Side-chain changes in a minibinder against a GNAT acetyltransferase

The target was a GNAT family N-acetyltransferase from Pseudomonadota, possibly a single domain of it: MNDVSVSVADWVDESFEREVAGGLAAFNATQMGPSGHRDLAVSVYVDDDFVGGLAGFTAWNWLFVKWLWIREDARGRGLARRALEAAEAEARKRGCRAAWLDTLNPQARDLYARCGYQTFGELARFHGERSRYFMQKHF

The starting design was an 84-residue minibinder: SNNTKLGIDLDALTEAQRNVAFEMMDQYDFEAREIMDEASAEADLNPGLSDEEVDRLYEEAMEEIRRAGERWQRMILEVVEEMN

This is the structural model for those sequences.
Amino acid sequence: MNDVSVSVADWVDESFEREVAGGLAAFNATQMGPSGHRDLAVSVYVDDDFVGGLAGFTAWNWLFVKWLWIREDARGRGLARRALEAAEAEARKRGCRAAWLDTLNPQARDLYARCGYQTFGELARFHGERSRYFMQKHF
Amino acid sequence: SNNTKLGIDLDALTEAQRNVAFEMMDQYDFEAREIMDEASAEADLNPGLSDEEVDRLYEEAMEEIRRAGERWQRMILEVVEEMN
């Protein structure tokens, strides 16, 4: 009746993931109220040509920057900064107080730093010699 | 309604169901980012890959993200249905 079993597997099946993720989600919604999750996307065009943009979401009054990408032939024109600024402006309108992200790309880390993001954590040699940087910006 | 994510109509959910769905959607978005980050890191660590090989890495990541989206959709729908 009180026989406890702990087992380890090298796969995560869907029913297991559903139970664990669903249980945690229910607990968090009860403890912290609604996250208010809303997708956010910024599209960048040069004339009529889509050249990239930003995807992320806002939750708990924070912006999470999921992807920021500009097509290589459109780089060097400040377009990534403009996309990020547009996302931050929208996040502010939604009531967000800050933004955060993580990246394995040192060029992206440098771009975010120039846009006012500060590193608050680093996992050194996370993938090969690359660090994983965690960055934030308070509005 | 236009309030849809992962093929789930958020306006059709109760407030309690929507709050749980939001939590699970956060996890999907983190997984999608990890999948793309892994593909990007693989490309960077192997600078000898051809353009076609790099394209293949990203195409595989996008397909994996699509499959993850289908899996999260099923899990969210089942979880919110059990709340009734």
């Amino acid at each position: 009746m009180n026989d406890v079993s702990v087992s380890v597997a090298d796969w995560v099946d869907e029913s297991f993931e559903r139970e664990v993720a669903g249980g945690l989600a229910a607990f968090n919604a009860t403890q912290m109220g609604p996250s208010g999750h809303r997708d956010l996307a910024v599209s960048v065009y040069v004339d009529d040509d889509f050249v990239g943009g930003l995807a992320g979401f806002t939750a708990w009054n924070w912006l999470f920057v999921k992807w920021l990408w500009i097509r290589e032939d459109a780089r060097g024109r400040g377009l990534a900064r403009r996309a990020l600024e547009a996302a931050e402006a929208e996040a502010r309108k939604r009531g967000c107080r800050a933004a955060w992200l993580d990246t394995l790309n040192p060029q992206a880390r440098d771009l975010y730093a120039r846009c006012g993001y500060q590193t608050f954590g680093e996992l050194a040699r996370f993938h090969g010699e690359r660090s994983r940087y965690f960055m934030q910006k308070h509005f | 309604s236009n309030n849809t994510k992962l093929g789930i109509d958020l306006d059709a959910l109760t407030e309690a169901q929507r709050n749980v769905a939001f939590e699970m959607m956060d996890q999907y978005d983190f997984e999608a980012r990890e999948i793309m980050d892994e593909a990007s890191a693989e490309a960077d660590l192997n600078p000898g890959l051809s353009d076609e090989e790099v394209d293949r890495l990203y195409e595989e990541a996008m397909e994996e993200i699509r499959r993850a989206g289908e899996r999260w959709q099923r899990m969210i729908l089942e979880v919110v249905e059990e709340m009734n």

The site spanned a target helix from E14 to A29, strands carrying the aromatic residues F57, F64, W67 and W100, and loops bearing H37, H127 and R130. The strands also held charged residues, including D39, K66, D102 and R132. The binder's first helix reached across most of this surface, while its second lay mainly against the target helix.

All structures and binding effects here were computed, not measured. At each step, a script mutated the parent sequence, meaning the best binder so far, and the variant was compared with that parent.

Step 1 made K5Y, and predicted affinity declined. K5, in a binder loop, had hydrogen-bonded to target H37 and formed a salt bridge with target D39. The variant could not be placed reliably on the target, but tyrosine has no positive charge, so losing the salt bridge was a plausible cost.

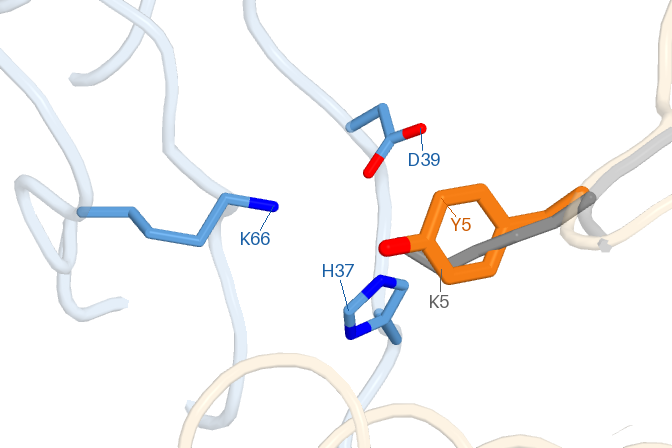
K5Y near target H37, D39 and K66, with the old side chain in gray, the new one in orange and target residues in blue. In every panel, a dashed line is a polar contact in that particular model; the text goes by what most predictions agree on, which may be fewer bonds.

With V20L and R71Q, in step 2, the binder was expected to underperform the parent sequence. V20 on the first helix had only grazed target A25 and A26, while R71 on the second had touched target E14 and paired with E17. No dependable model of the complex emerged. Either the added bulk or the missing charge could have been responsible.

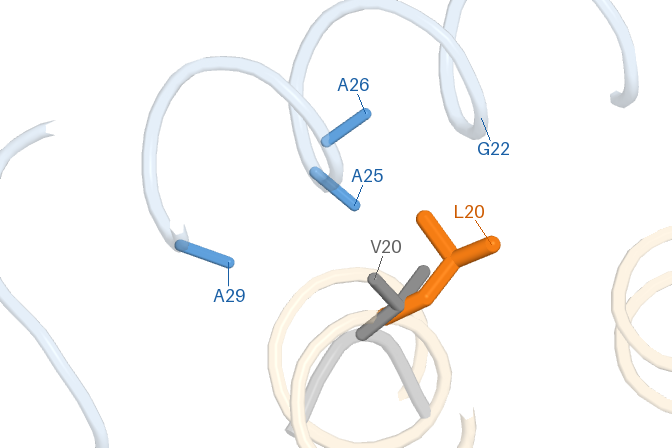
V20L beside target G22, A25, A26 and A29.

Step 3 combined K5L and R74N, and modelled recognition of the target was far poorer. Both original residues had formed salt bridges, K5 with target D39 and R74, on the second helix, with target E14. The new binding arrangement was uncertain, but leaving both acids without these partners may explain the drop.

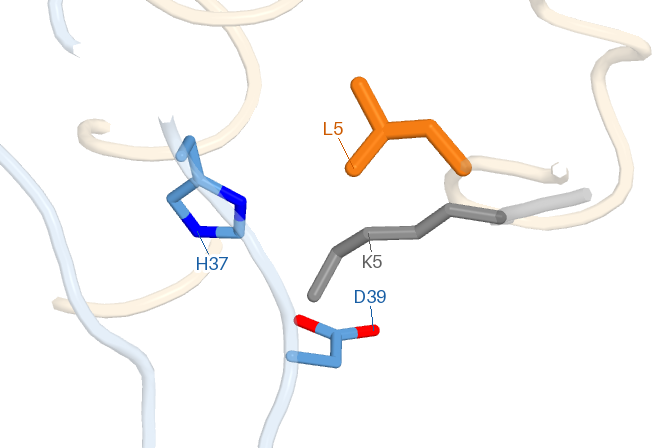
K5L beside target H37 and D39.

R33K, in step 4, was predicted to be a large improvement. This first-helix arginine had rested against target K66 and D102, making a salt bridge to D102 and a hydrogen bond to its backbone. Lysine kept all of this except the salt bridge and added contact with target F64, while binder M36 met target W67. The slimmer side chain may have fitted better beside the aromatic strands. This variant became the parent sequence.

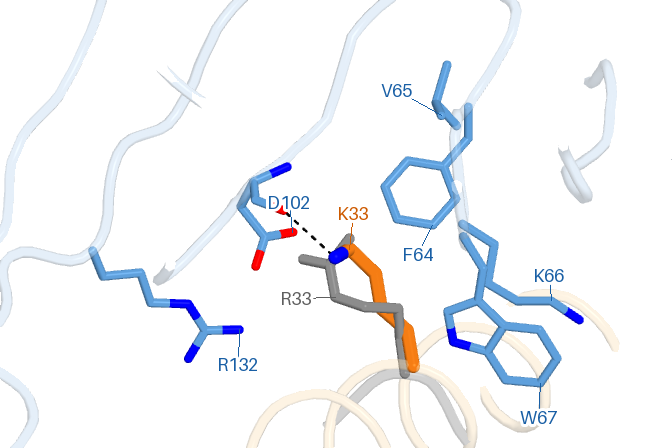
R33K among target F64, K66, W67, D102 and R132.

For E23F with F30W, in step 5, computed affinity fell. On the first helix, F23 touched more of the target, adding A29, M32 and W60, but gave up glutamate's hydrogen bond to target N28. W30 kept target F64 and W100 but lost F57, and several binder contacts with target G36 and H37 disappeared. The larger rings may have nudged the helix out of place.

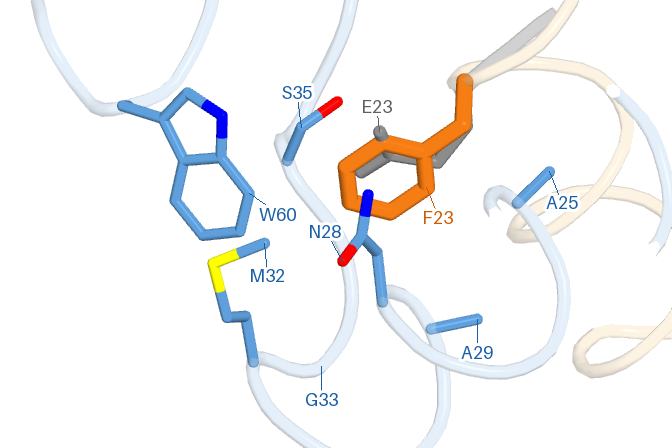
E23F near target A25, N28, A29, M32 and W60.

Carrying M25F and Q27M, the binder in step 6 was predicted to outbind the parent sequence. Both sat on the first helix. F25 leaned on target H37 as methionine had. Q27 had lacked a steady partner, whereas M27 settled against A21, L24 and A25 of the target helix. Covering that nonpolar patch was a likely benefit, though neither mutation was tested alone. Binder K33 also gained a salt bridge to target D102. Both mutations were carried forward.

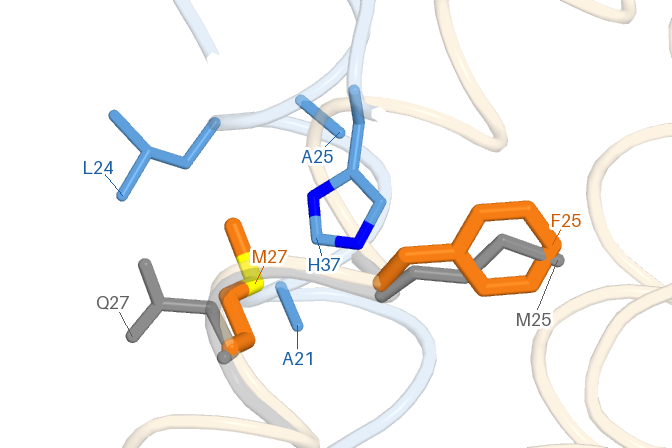
Q27M and M25F with target A21, L24, A25 and H37.

In step 7, with F22T and M75W, predicted recognition was far poorer than in the parent sequence. T22 on the first helix kept contact with target H37 but lost G36. W75 on the second met the same target residues as methionine, E14, E17 and R18. Nearby, binder R71 lost its salt bridge to target E17 and binder V79 parted from target R18, suggesting that tryptophan crowded its neighbours.

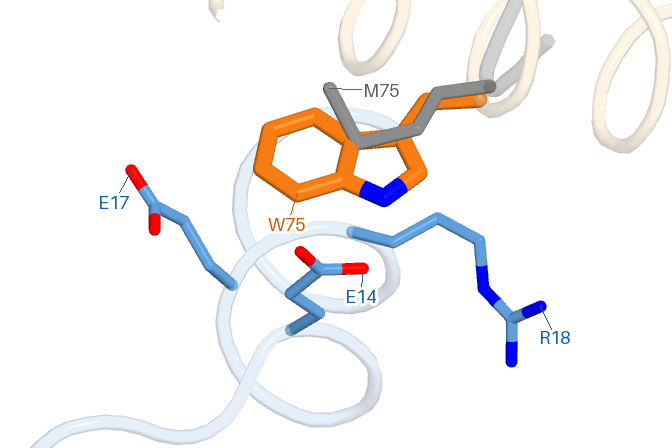
M75W against target E14, E17 and R18.

A32W, in step 8, was likely a wash. Alanine on the first helix had just brushed target W67, while tryptophan lay against both K66 and W67. Binder K33 gained a hydrogen bond to the backbone of target K66 but lost its salt bridge to target D102. Gains and losses may have cancelled, and the mutation was not kept.

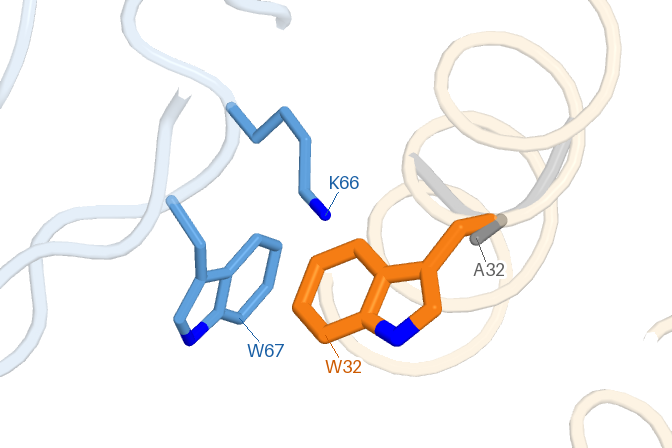
A32W beside target K66 and W67.

Step 9 paired M24L with D26K, and predicted affinity dropped sharply. On the first helix, M24 had touched target G22 and A25, and D26 had hydrogen-bonded to target H37 while lying against F57. The variant had no trustworthy bound structure. A positive charge may have been unwelcome beside those rings, but leucine could also have contributed.

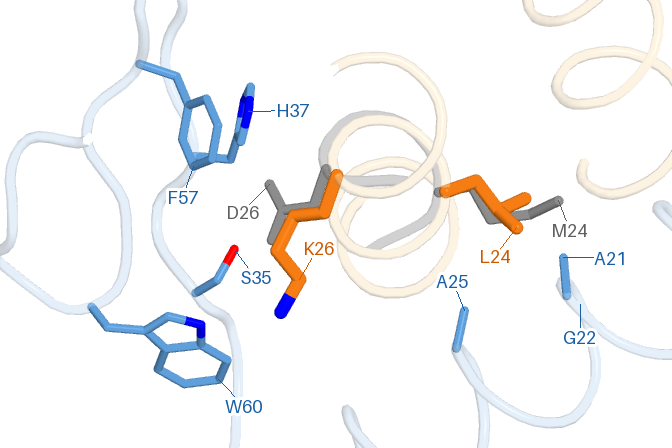
D26K and M24L near target G22, A25, H37, F57 and W60.

With E34L, in step 10, the binder was expected to track the parent sequence closely. E34 on the first helix had paired with target R132 but also sat near the like-charged target D102. Leucine scarcely reached R132, and binder D37 took over the salt bridge, which may explain the even result. The parent sequence stayed as it was.

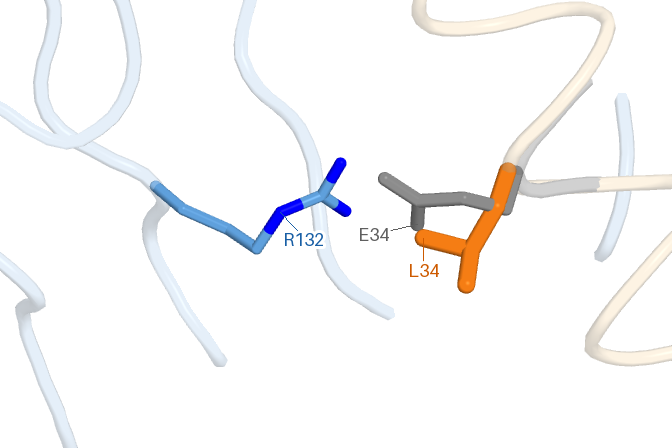
E34L beside target R132.

In the F30L variant of step 11, computed recognition was poorer. Phenylalanine had nestled among target F57, F64 and W100, but leucine reached only F64. Since tryptophan had also lost F57 in step 5, phenylalanine seemed the closest fit to this aromatic cluster.

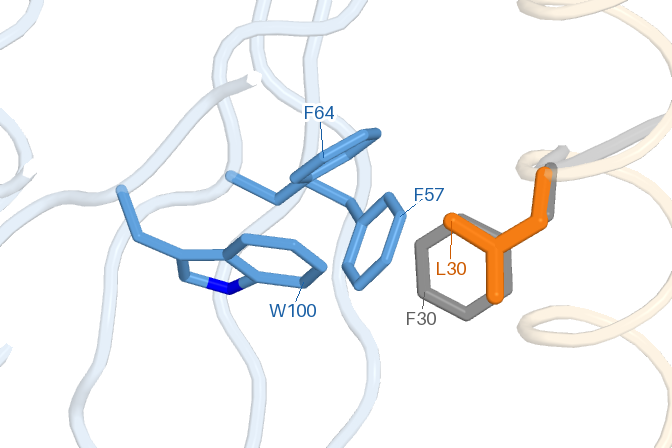
F30L among target F57, F64 and W100.

R74L, in step 12, was a predicted setback. Arginine's salt bridge to target E14 vanished, leucine found no lasting partner, and binder M75 also lost touch with E14. This single mutation supported the idea that the acidic end of the target helix favored a positive partner.

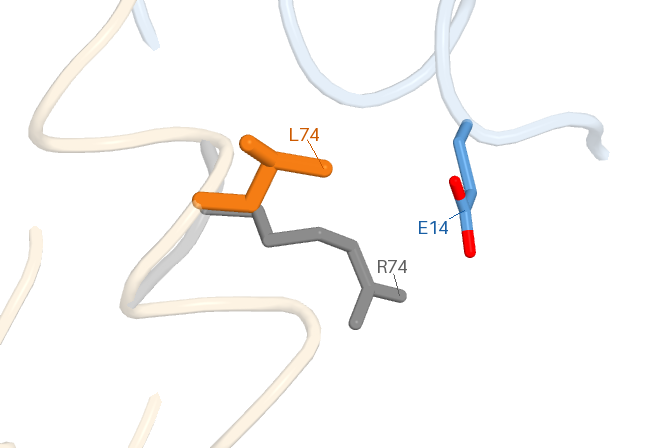
R74L beside target E14.

For K33W with D44S, in step 13, modelled affinity declined steeply. K33 had contacted target F64, K66 and D102, and D44, farther along the first helix, had paired with target R130. The variant's placement was unresolved. Both mutations removed salt-bridging charges, and tryptophan may also have been too bulky where lysine had outperformed arginine.

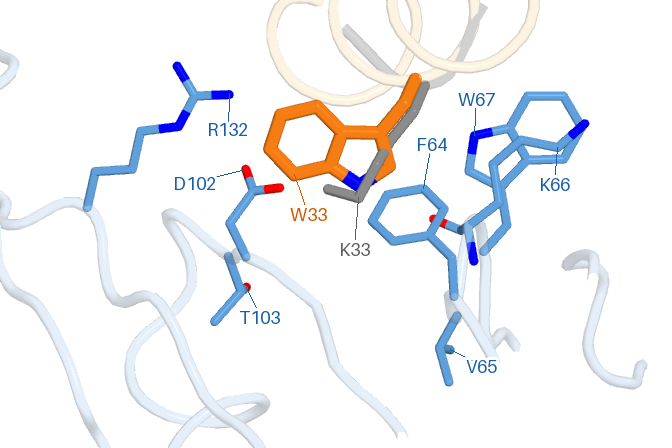
K33W, with the variant laid onto the earlier design's pose, near target F64, K66, W67 and D102.

Given K5S and E34M in step 14, the binder was predicted to fall short of the parent sequence. Serine lost lysine's contact with target H37 and its salt bridge to D39, and binder D26 lost its hydrogen bond to H37. M34 rested on target R132, which again paired with binder D37. Because leucine had been tolerated at position 34, suspicion fell more on K5S.

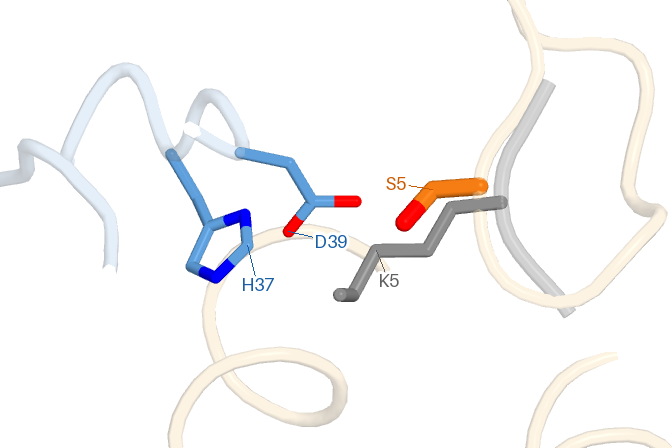
K5S near target H37 and D39.

Step 15 introduced M27I and D29Y, and predicted recognition was much poorer. M27 had covered the nonpolar patch on the target helix. D29, also on the first helix, had hydrogen-bonded to target H37, touched F57 and paired with K66. Tyrosine could not supply that charge, and branched isoleucine might have fitted the patch less well, but without a reliable complex the cause stayed open.

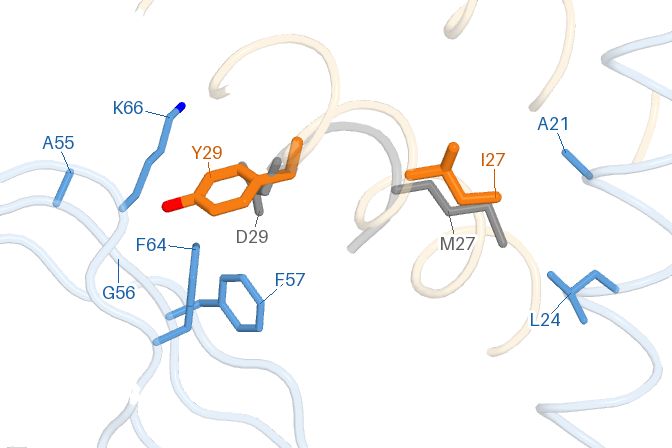
D29Y and M27I near target A21, L24, F57, F64 and K66.

F25L with D44E, in step 16, was computed to be a setback. L25 still touched target H37, and E44 still paired with target R130, so the direct contacts did not explain the result. Elsewhere, binder K5 slipped off target H37 and came near the like-charged target K66, while binder D26 traded contact with target F57 for a hydrogen bond to S35.

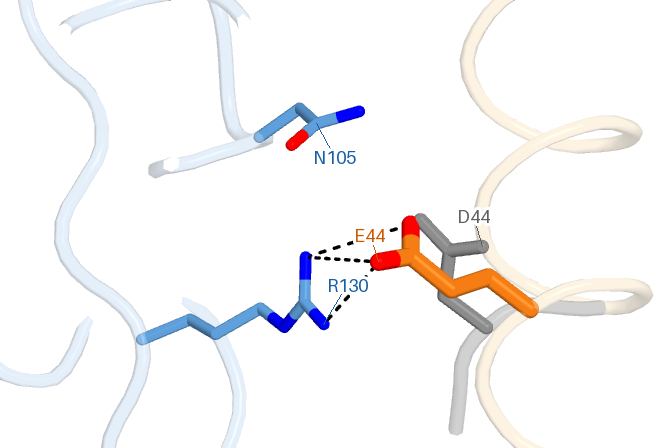
D44E beside target N105 and R130.

For F22Q with D26I, in step 17, predicted affinity improved. Q22 kept phenylalanine's contacts with target G36 and H37 and added a hydrogen bond to the H37 backbone. I26 gave up aspartate's hydrogen bond but lay against both target H37 and F57. A nonpolar side chain may have suited those rings better, with glutamine supplying the polar link, though their contributions were not separated. Both were kept.

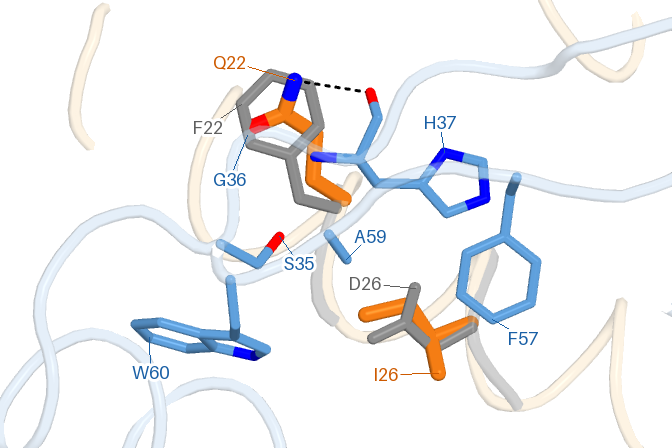
D26I and F22Q with target G36, H37, F57 and W60.

The best design overall carried F22Q, M25F, D26I, Q27M and R33K. Its interface was modelled with confidence, and it was predicted to bind far better than the start: SNNTKLGIDLDALTEAQRNVAQEMFIMYDFEAKEIMDEASAEADLNPGLSDEEVDRLYEEAMEEIRRAGERWQRMILEVVEEMN

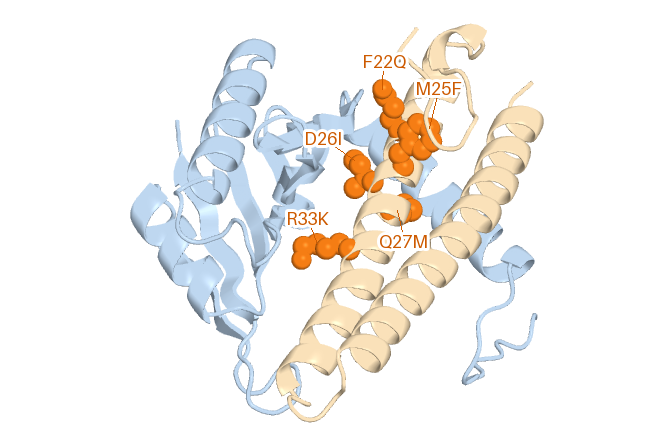
The final complex, with the target in pale blue, the binder in pale orange and side chains that differ from the start as orange spheres.

The predictions favored a binder whose first helix presented a well-fitted nonpolar centre: F30 in the target's aromatic cluster, M27 on the target helix, and F25 and I26 around target H37, with Q22 bonding to that loop's backbone. The choices at 22, 25, 26 and 27 were supported only by paired mutations. The clearest single preference was for lysine over arginine at 33, beside target F64 and D102.

Around that centre, the favored designs kept complementary charges: binder K5 for target D39, binder D29 for target K66, binder D44 for target R130, and binder R71 and R74 for target E17 and E14. Of these, only K5 and R74 were tested alone. Binder positions 32 and 34 were more forgiving. The changes to avoid were removing those charges, shrinking F30 and, more tentatively, placing tryptophan at 30, 33 or 75 or lysine at 26. Touching more of the target was not enough by itself to raise predicted affinity.